# Interface changes in a minibinder designed against sarcosine oxidase subunit gamma

The starting design was a helical minibinder of 66 residues, modelled with its second and third helices against a loop-rich face of sarcosine oxidase subunit gamma from Rhodobacterales.

Target sequence: MSDHRTPLGGASRDGRVRVEEMPRRGMITLRGDLSDATFAGTVTALSGTGMPGQRKVELADGGLLAWMSPDELLLVMPPEDVAGALDRIASDLSGQHHLAAEVTDARAVLRLSGEDAAVRETLGKLMPVDFAPGAFGPGDIRRTRLAQVPAAVWCVAPGDFGVICFRSVAEYVYAALTNAAAEGGAVGHY

Starting design: MTEFEKLAKILLELAKKDEDRDVLEDIKEDILRILERMEKTDNEELREYYYNQIKMAIEVLEEEAA

A model of the two together, with the target as the first chain:
């Protein structure tokens, strides 16, 4: 079922790998002191995970908590939970400098799935990341460029990768990924 | 040394000098491994794959250096 509120309306395409927009996800961008005990305690209680380390993502049932920069996290959860999460963050962190903003409809989240080597090869055509399995595996994230636009990529499991970008460039990112995933492009990189 | 390797090494030296910038730190180790893999293969399609990754990294580094 497509969700017309998401940037791509639930678009998907099969090539050497499958590229698809994920169902609508609740998302909060968070800035603050990631080492502060109150900040970390509030955020991990909401995510149901531990705090991610540098360039890591913590995966949970129904969501994730991603390291985006030294002072920035992305919290992903069911969309219906976002309002309550924002209220809790505001209450718990009222005594310290922070930013929390809902970005549910301001981002596109895509999934690449299929044969692990093919997924990594597809992404490597577009991103300056070492996707070799020993260098980039489950729980790793990189924020960089995908072709000409900012994006982040993470590994959930072999052959199961996520990509997030701004809504305004979602169609560009989807087109770039589906083109890179087109059949006939394999050279055995991984 | 090819022009390719020369440019990549210059930009890698810039990345090494700028340890405190998040973007440069994120791609620093990746650039070195990708360059090494490119230098170790005679497969032209694979070399072009790695070259394009290094070219993308150079563009990011040049934008951050400006």
């Amino acid at each position: 079922m497509s969700d017309h509120r998401t940037p791509l309306g639930g678009a998907s395409r099969d090539g050497r790998v499958r590229v698809e927009e994920m169902p609508r996800r609740g998302m909060i961008t968070l800035r603050g002191d990631l080492s502060d005990a109150t900040f970390a305690g509030t955020v991990t209680a909401l995510s149901g995970t531990g705090m991610p380390g540098q360039r890591k993502v913590e995966l949970a049932d129904g969501g994730l908590l991603a390291w985006m920069s030294p002072d920035e996290l992305l919290l992903v959860m069911p969309p219906e939970d976002v309002a309550g999460a924002l209220d809790r963050i505001a209450s718990d962190l009222s005594g310290q400098h922070h930013l929390a903003a809902e970005v549910t409809d301001a981002r596109a989240v895509l999934r690449l799935s299929g044969e692990d080597a093919a997924v990594r090869e597809t992404l490597g055509k577009l991103m300056p990341v070492d996707f070799a399995p020993g260098a980039f595996g489950p729980g790793d994230i990189r924020r960089t460029r995908l072709a000409q636009v900012p994006a982040a990529v993470w590994c959930v499991a072999p052959g199961d990768f996520g990509v997030i970008c701004f809504r305004s460039v979602a169609e560009y990112v989807y087109a770039a990924l589906t083109n890179a995933a087109a059949e006939g492009g394999a050279v055995g990189h991984y | 040394m090819t022009e390719f390797e020369k440019l990549a090494k210059i930009l890698l030296e810039l990345a090494k000098k700028d340890e405190d910038r998040d973007v440069l730190e994120d791609i620093k180790e990746d650039i070195l491994r990708i360059l090494e893999r490119m230098e170790k293969t005679d497969n032209e399609e694979l070399r072009e794959y790695y070259y394009n990754q290094i070219k993308m990294a150079i563009e990011v580094l040049e934008e951050e250096a400006a």

All structures and binding effects described here were computed, not measured.

On binder helix 2, D26 and D30 formed salt bridges with target R55 and R142, respectively, while R33, I34 and R37 gathered around target D130. On helix 3, Y49 lay against target E121, G124, K125, H189 and Y190, and Q53 hydrogen-bonded to the backbone of target G124, M127 and V129. Binder M56 covered target L126 to P128, and binder V60 and E63 met target R145. Each mutant was made from, and compared with, the incumbent, the best design at that point. Changes always refer to the binder.

## R37N/Q53S

R37N/Q53S was predicted to diminish binding sharply, and the mutant could not be placed reliably. Asparagine lacks the charge that paired with target D130, and serine may be too short to reach the target backbone, but the two effects could not be separated.

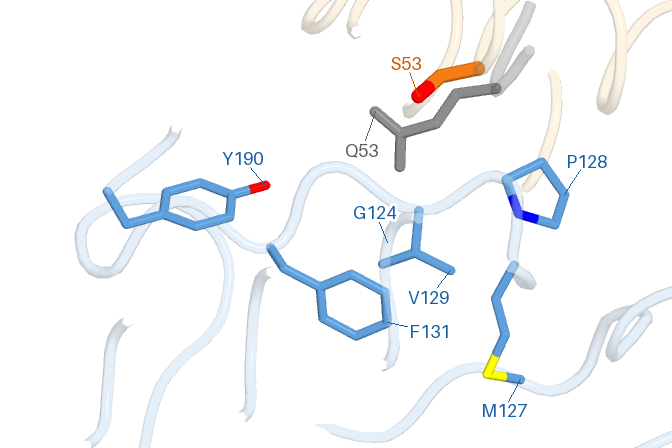
Q53S near target G124, M127 and V129, with the old side chain in gray, the new one in orange and target residues in blue. Here and below, any dashes link polar atoms that lie close in one sampled model; the description keeps to bonds found in a majority of the models.

## Y49F/Q53E

With Y49F/Q53E, the modelled interaction became much weaker, and no dependable pose emerged. Phenylalanine lacks the hydroxyl that bonded to target Y190. Glutamate, unlike glutamine, cannot donate hydrogen bonds, and its charge may have been unwelcome against the target backbone.

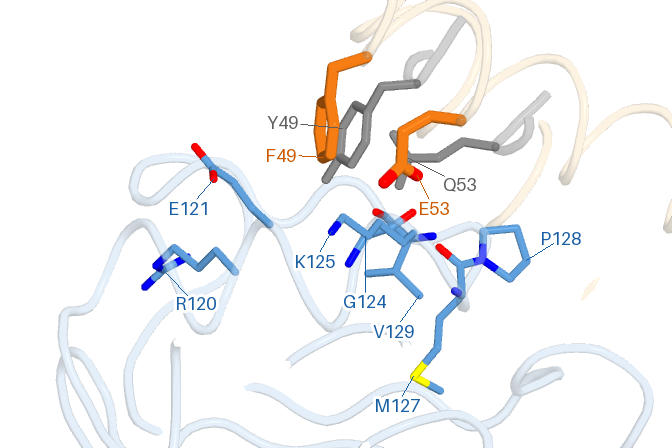
Y49F/Q53E beside target E121, G124, K125, M127 and V129.

## I31M/Y49F

I31M/Y49F was predicted to boost binding greatly and became the incumbent. Binder F49 kept its packing against target E121, G124, K125 and Y190, so the hydroxyl appeared dispensable, casting suspicion on Q53E in the preceding mutant. M31 made no consistent target contact, but binder D20, I27 and M56 newly engaged target R143, P128 and K125, respectively. The helices may have settled differently, although neither change can be credited alone.

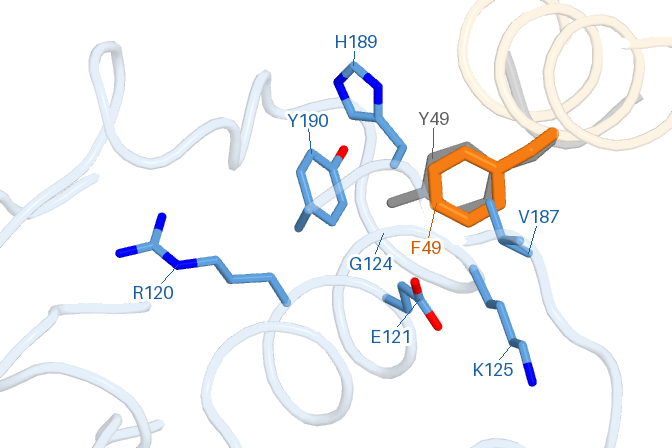
Y49F among target E121, G124, K125, H189 and Y190.

## R37N/A57V

By the model, R37N/A57V was far less likely to bind. A hydrogen bond from N37 replaced the salt bridge to target D130, and binder R33 also lost its bridge there. V57 pressed against target P128, while binder I27 lost that contact. Weaker charge pairing, crowding at the proline, or both could be responsible.

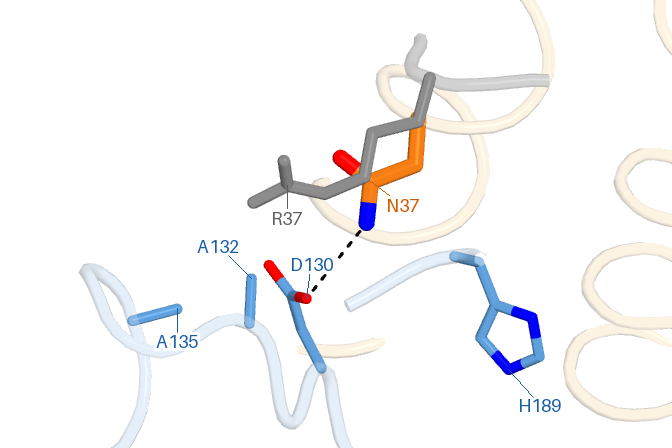
R37N near target D130, A132 and A135.

## M31G/L32Q

M31G/L32Q was predicted to be severely damaging, leaving the binding mode uncertain. Neither original residue had steadily touched the target, so direct contacts offer no explanation. Glycine and the loss of hydrophobic bulk may have destabilized helix 2.

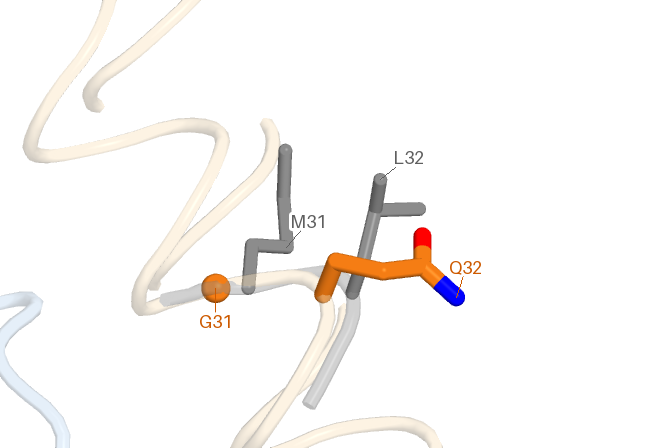
M31G/L32Q, with no target residue close enough to be drawn.

## D26Y/L46M

The modelled interaction weakened greatly with D26Y/L46M, and no credible complex was obtained. Binder D26 had lain against target R55 and R142, pairing with the former, and a bulky ring may not have fitted there. L46M, at the contact with target H189, was more conservative but could also have contributed.

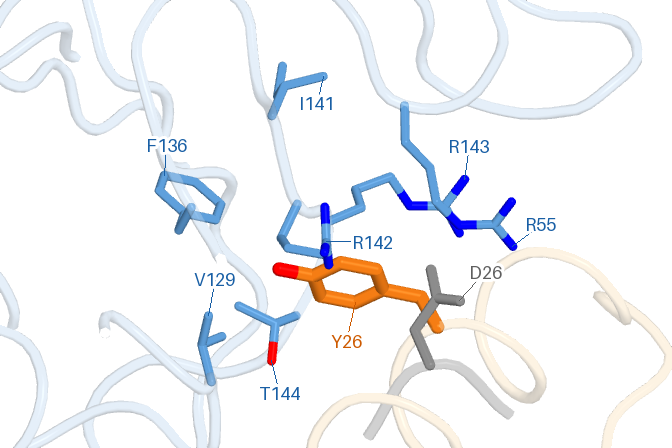
D26Y laid onto the earlier design's pose, near target R55, R142 and R143.

## R33Y/F49D

R33Y/F49D made binding much less likely, according to the model. The binder adopted a different pose, with Y33 against target R31, H97, H98 and L99, and D49 against target P70. Removing both a salt bridge to target D130 and the aromatic packing around target G124 probably undermined the original arrangement.

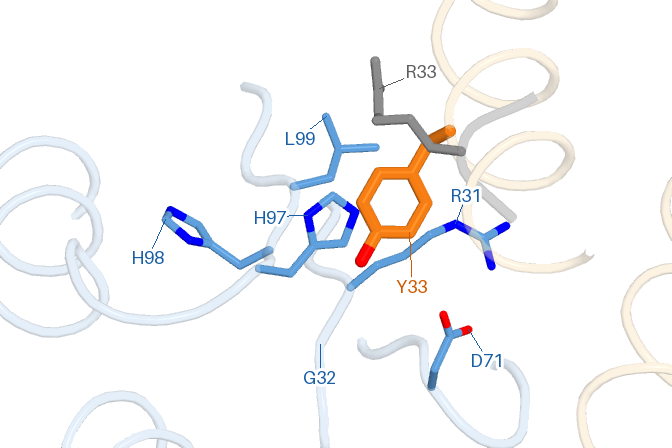
R33Y near target R31, H97, H98 and L99, with the old binder laid onto the new pose.

## I34V/F49K

I34V/F49K was predicted to diminish binding. V34 preserved the contact with target D130. K49 formed a salt bridge with target E121 but gave up the packing on G124, K125 and Y190, and binder L46 lost target H189. The new charge pair seemed a poor substitute for a broad aromatic surface.

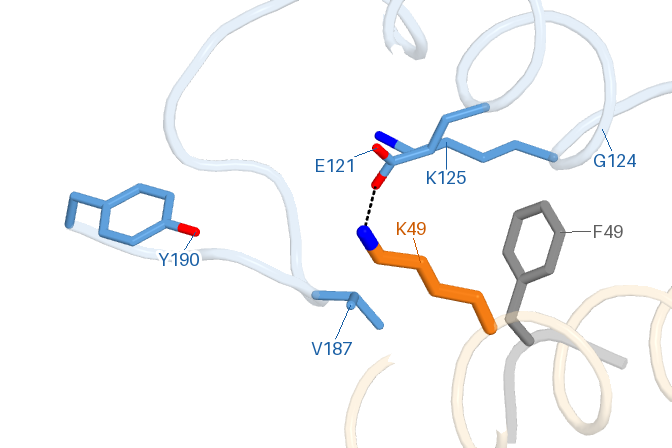
F49K beside target E121, G124, K125 and Y190.

## Y50W/E64K

Y50W/E64K was predicted to be tolerated, with little net effect, and was not retained. Like the tyrosine before it, W50 only grazed the target near H189. K64 lost the salt bridge to target R145, suggesting that this pairing contributed little.

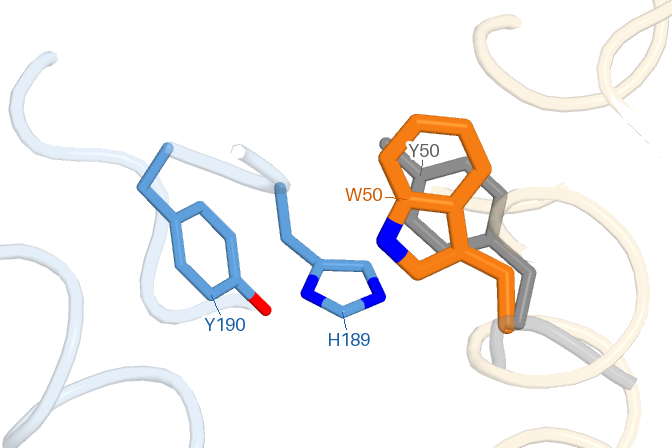
Y50W near target H189 and Y190.

## D22I/A57I

The modelled interaction grew weaker with D22I/A57I. I22 merely brushed target Q54 and R55, and binder D20 and V23 lost their contacts with target R143. I57 packed against target P128 while binder I27 lost that contact, as had happened with A57V, hinting that bulk at position 57 disturbs the seating of helix 2.

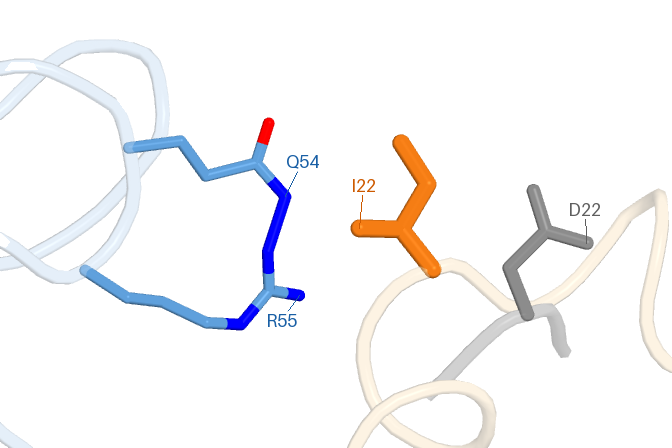
D22I near target Q54 and R55, with the old binder laid onto the new pose.

## I34Y/E45F

For I34Y/E45F, the prediction was a large loss of binding, with no trustworthy placement. Binder E45 had made only glancing contact with target A186, whereas I34 had rested on target D130. Crowding by tyrosine at that aspartate is a plausible cause, though it was not isolated.

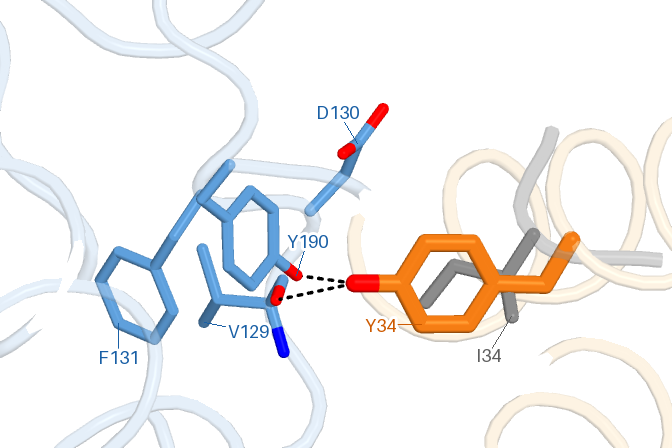
I34Y beside target V129, D130, F131 and Y190.

## R37N/M56T

R37N/M56T was predicted to be highly damaging. N37 scarcely reached target D130, and the short, branched T56 lost methionine's packing against target K125, L126 and M127. Both helices thus gave up contacts, which probably explains the size of the effect.

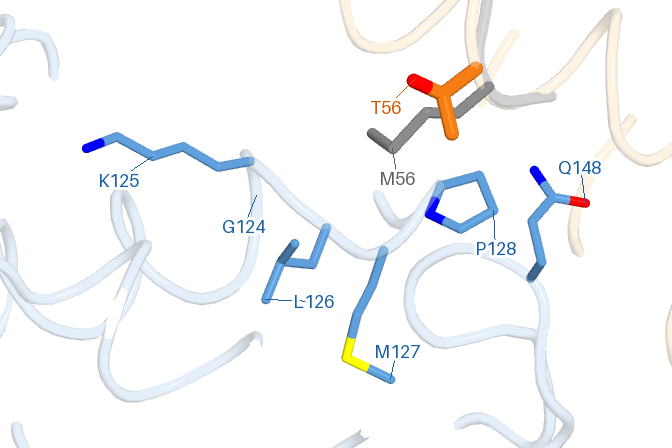
M56T opposite target K125, L126, M127 and P128.

## Q53L/E64A

Q53L/E64A left the modelled interaction about as strong as before, and the incumbent stood. L53 packed against target G124 without glutamine's hydrogen bonds, and A64 no longer reached target R145. Those polar contacts were apparently replaceable, although a new salt bridge from binder D22 to target R143 may have compensated.

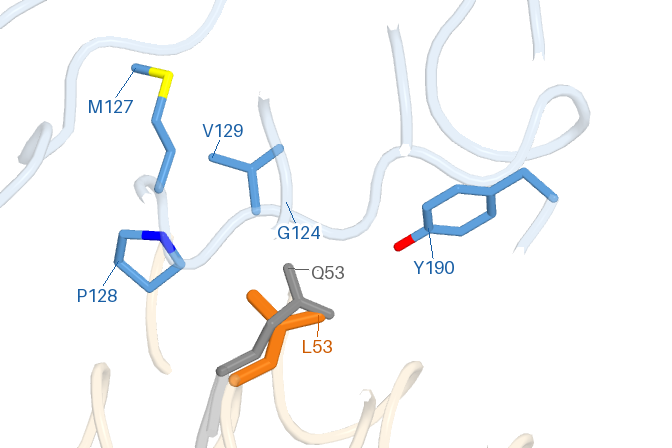
Q53L near target G124, M127, P128 and V129.

## A57S/V60A

Despite the modest changes, A57S/V60A was far less likely to bind, by the model. S57, like alanine, hardly touched target P128, while A60 lost most of valine's packing against target R145. Binder E59 also lost its hydrogen bond to target Q148. The contacts point to position 60, but a penalty from serine cannot be excluded.

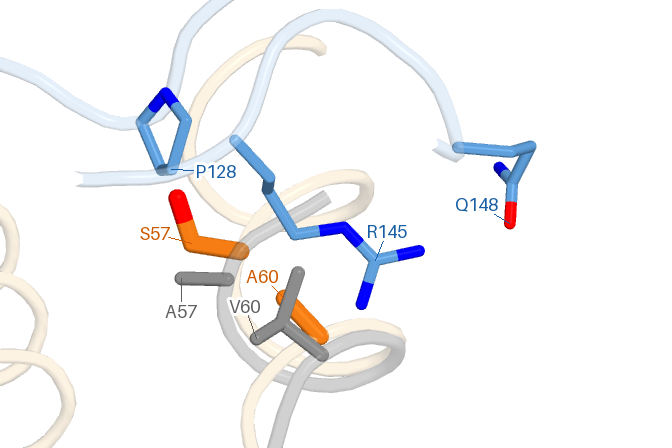
A57S/V60A facing target P128, R145 and Q148.

## V23E/I34V

V23E/I34V was predicted to be advantageous and became the incumbent. V34 stayed against target D130, and binder M56 regained target P128. However, E23 only skimmed target R143, where valine had packed, and binder D20 lost its bridge to that arginine. The contacts do not clearly explain the gain, though added negative charge may suit this arginine-rich patch.

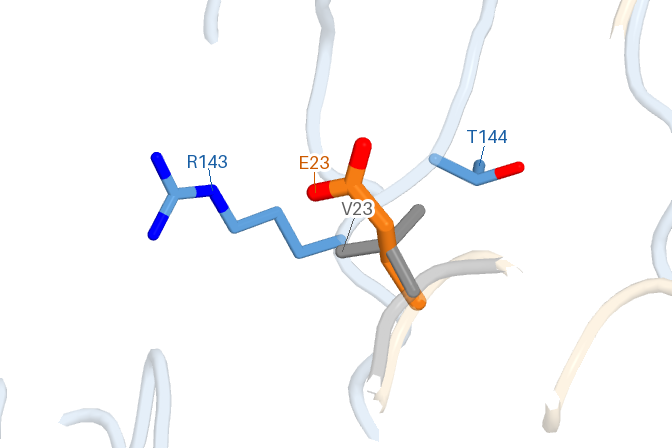
V23E near target R143 and T144.

## E25I/D26G

With E25I/D26G, the modelled interaction became stronger, and both changes were kept. I25 and G26 touched target R55 only lightly, and the salt bridge from position 26 disappeared. Binder D22 instead paired with target R55, hydrogen-bonded to Q54 and packed against W67. Removing a side chain may have allowed this rearrangement, consistent with the poor result when tyrosine occupied position 26.

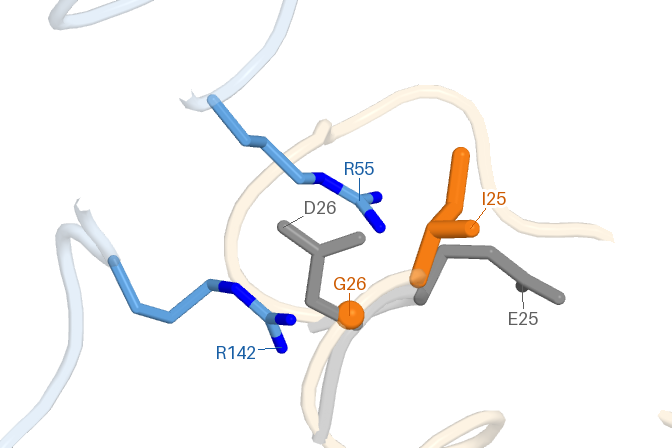
E25I/D26G beside target R55 and R142.

## V23E/E25I/D26G/I31M/I34V/Y49F

The best design overall combined these changes. It was predicted to be far more likely to bind than the starting design, and its interface was modelled with confidence.

Final design: MTEFEKLAKILLELAKKDEDRDELIGIKEDMLRVLERMEKTDNEELREFYYNQIKMAIEVLEEEAA

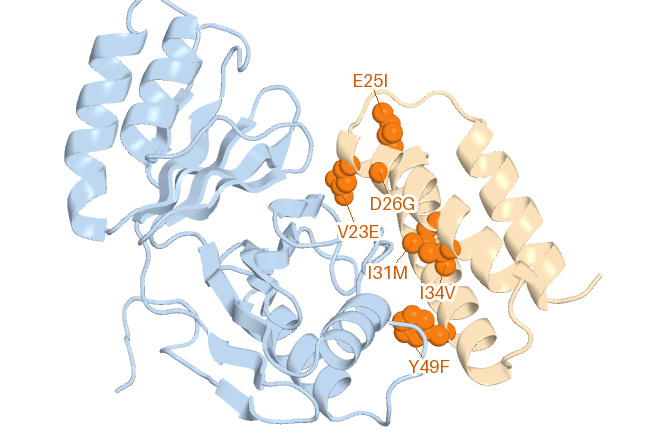
The whole final complex, with the target in pale blue, the binder in pale orange and side chains that differ from the start as orange spheres.

On helix 2, the predictions favored charge complementarity. In the final complex, binder D22 and E29 paired with target R55, E23 with target R145, and D30 with target R142, while binder R33 and R37 held target D130. Every mutant containing R37N fared much worse, although that change was never made alone. Among these charges, moderately sized hydrophobic residues suited the surface: binder I27 and M31 on target P128, and V34 on target D130.

On helix 3, the predictions favored nonpolar packing: an aromatic ring at position 49 against target G124, K125 and Y190, methionine at 56 along target K125 to P128, and valine at 60 against target R145. Binder position 53 accepted glutamine or leucine, and positions 50 and 64 appeared permissive.

With the caution that all changes came in pairs, the predictions argued against large rings at binder positions 26 and 34, glycine at 31, charge at 49, an acid at 53, anything larger than alanine at 57, and shorter side chains at 37, 56 and 60.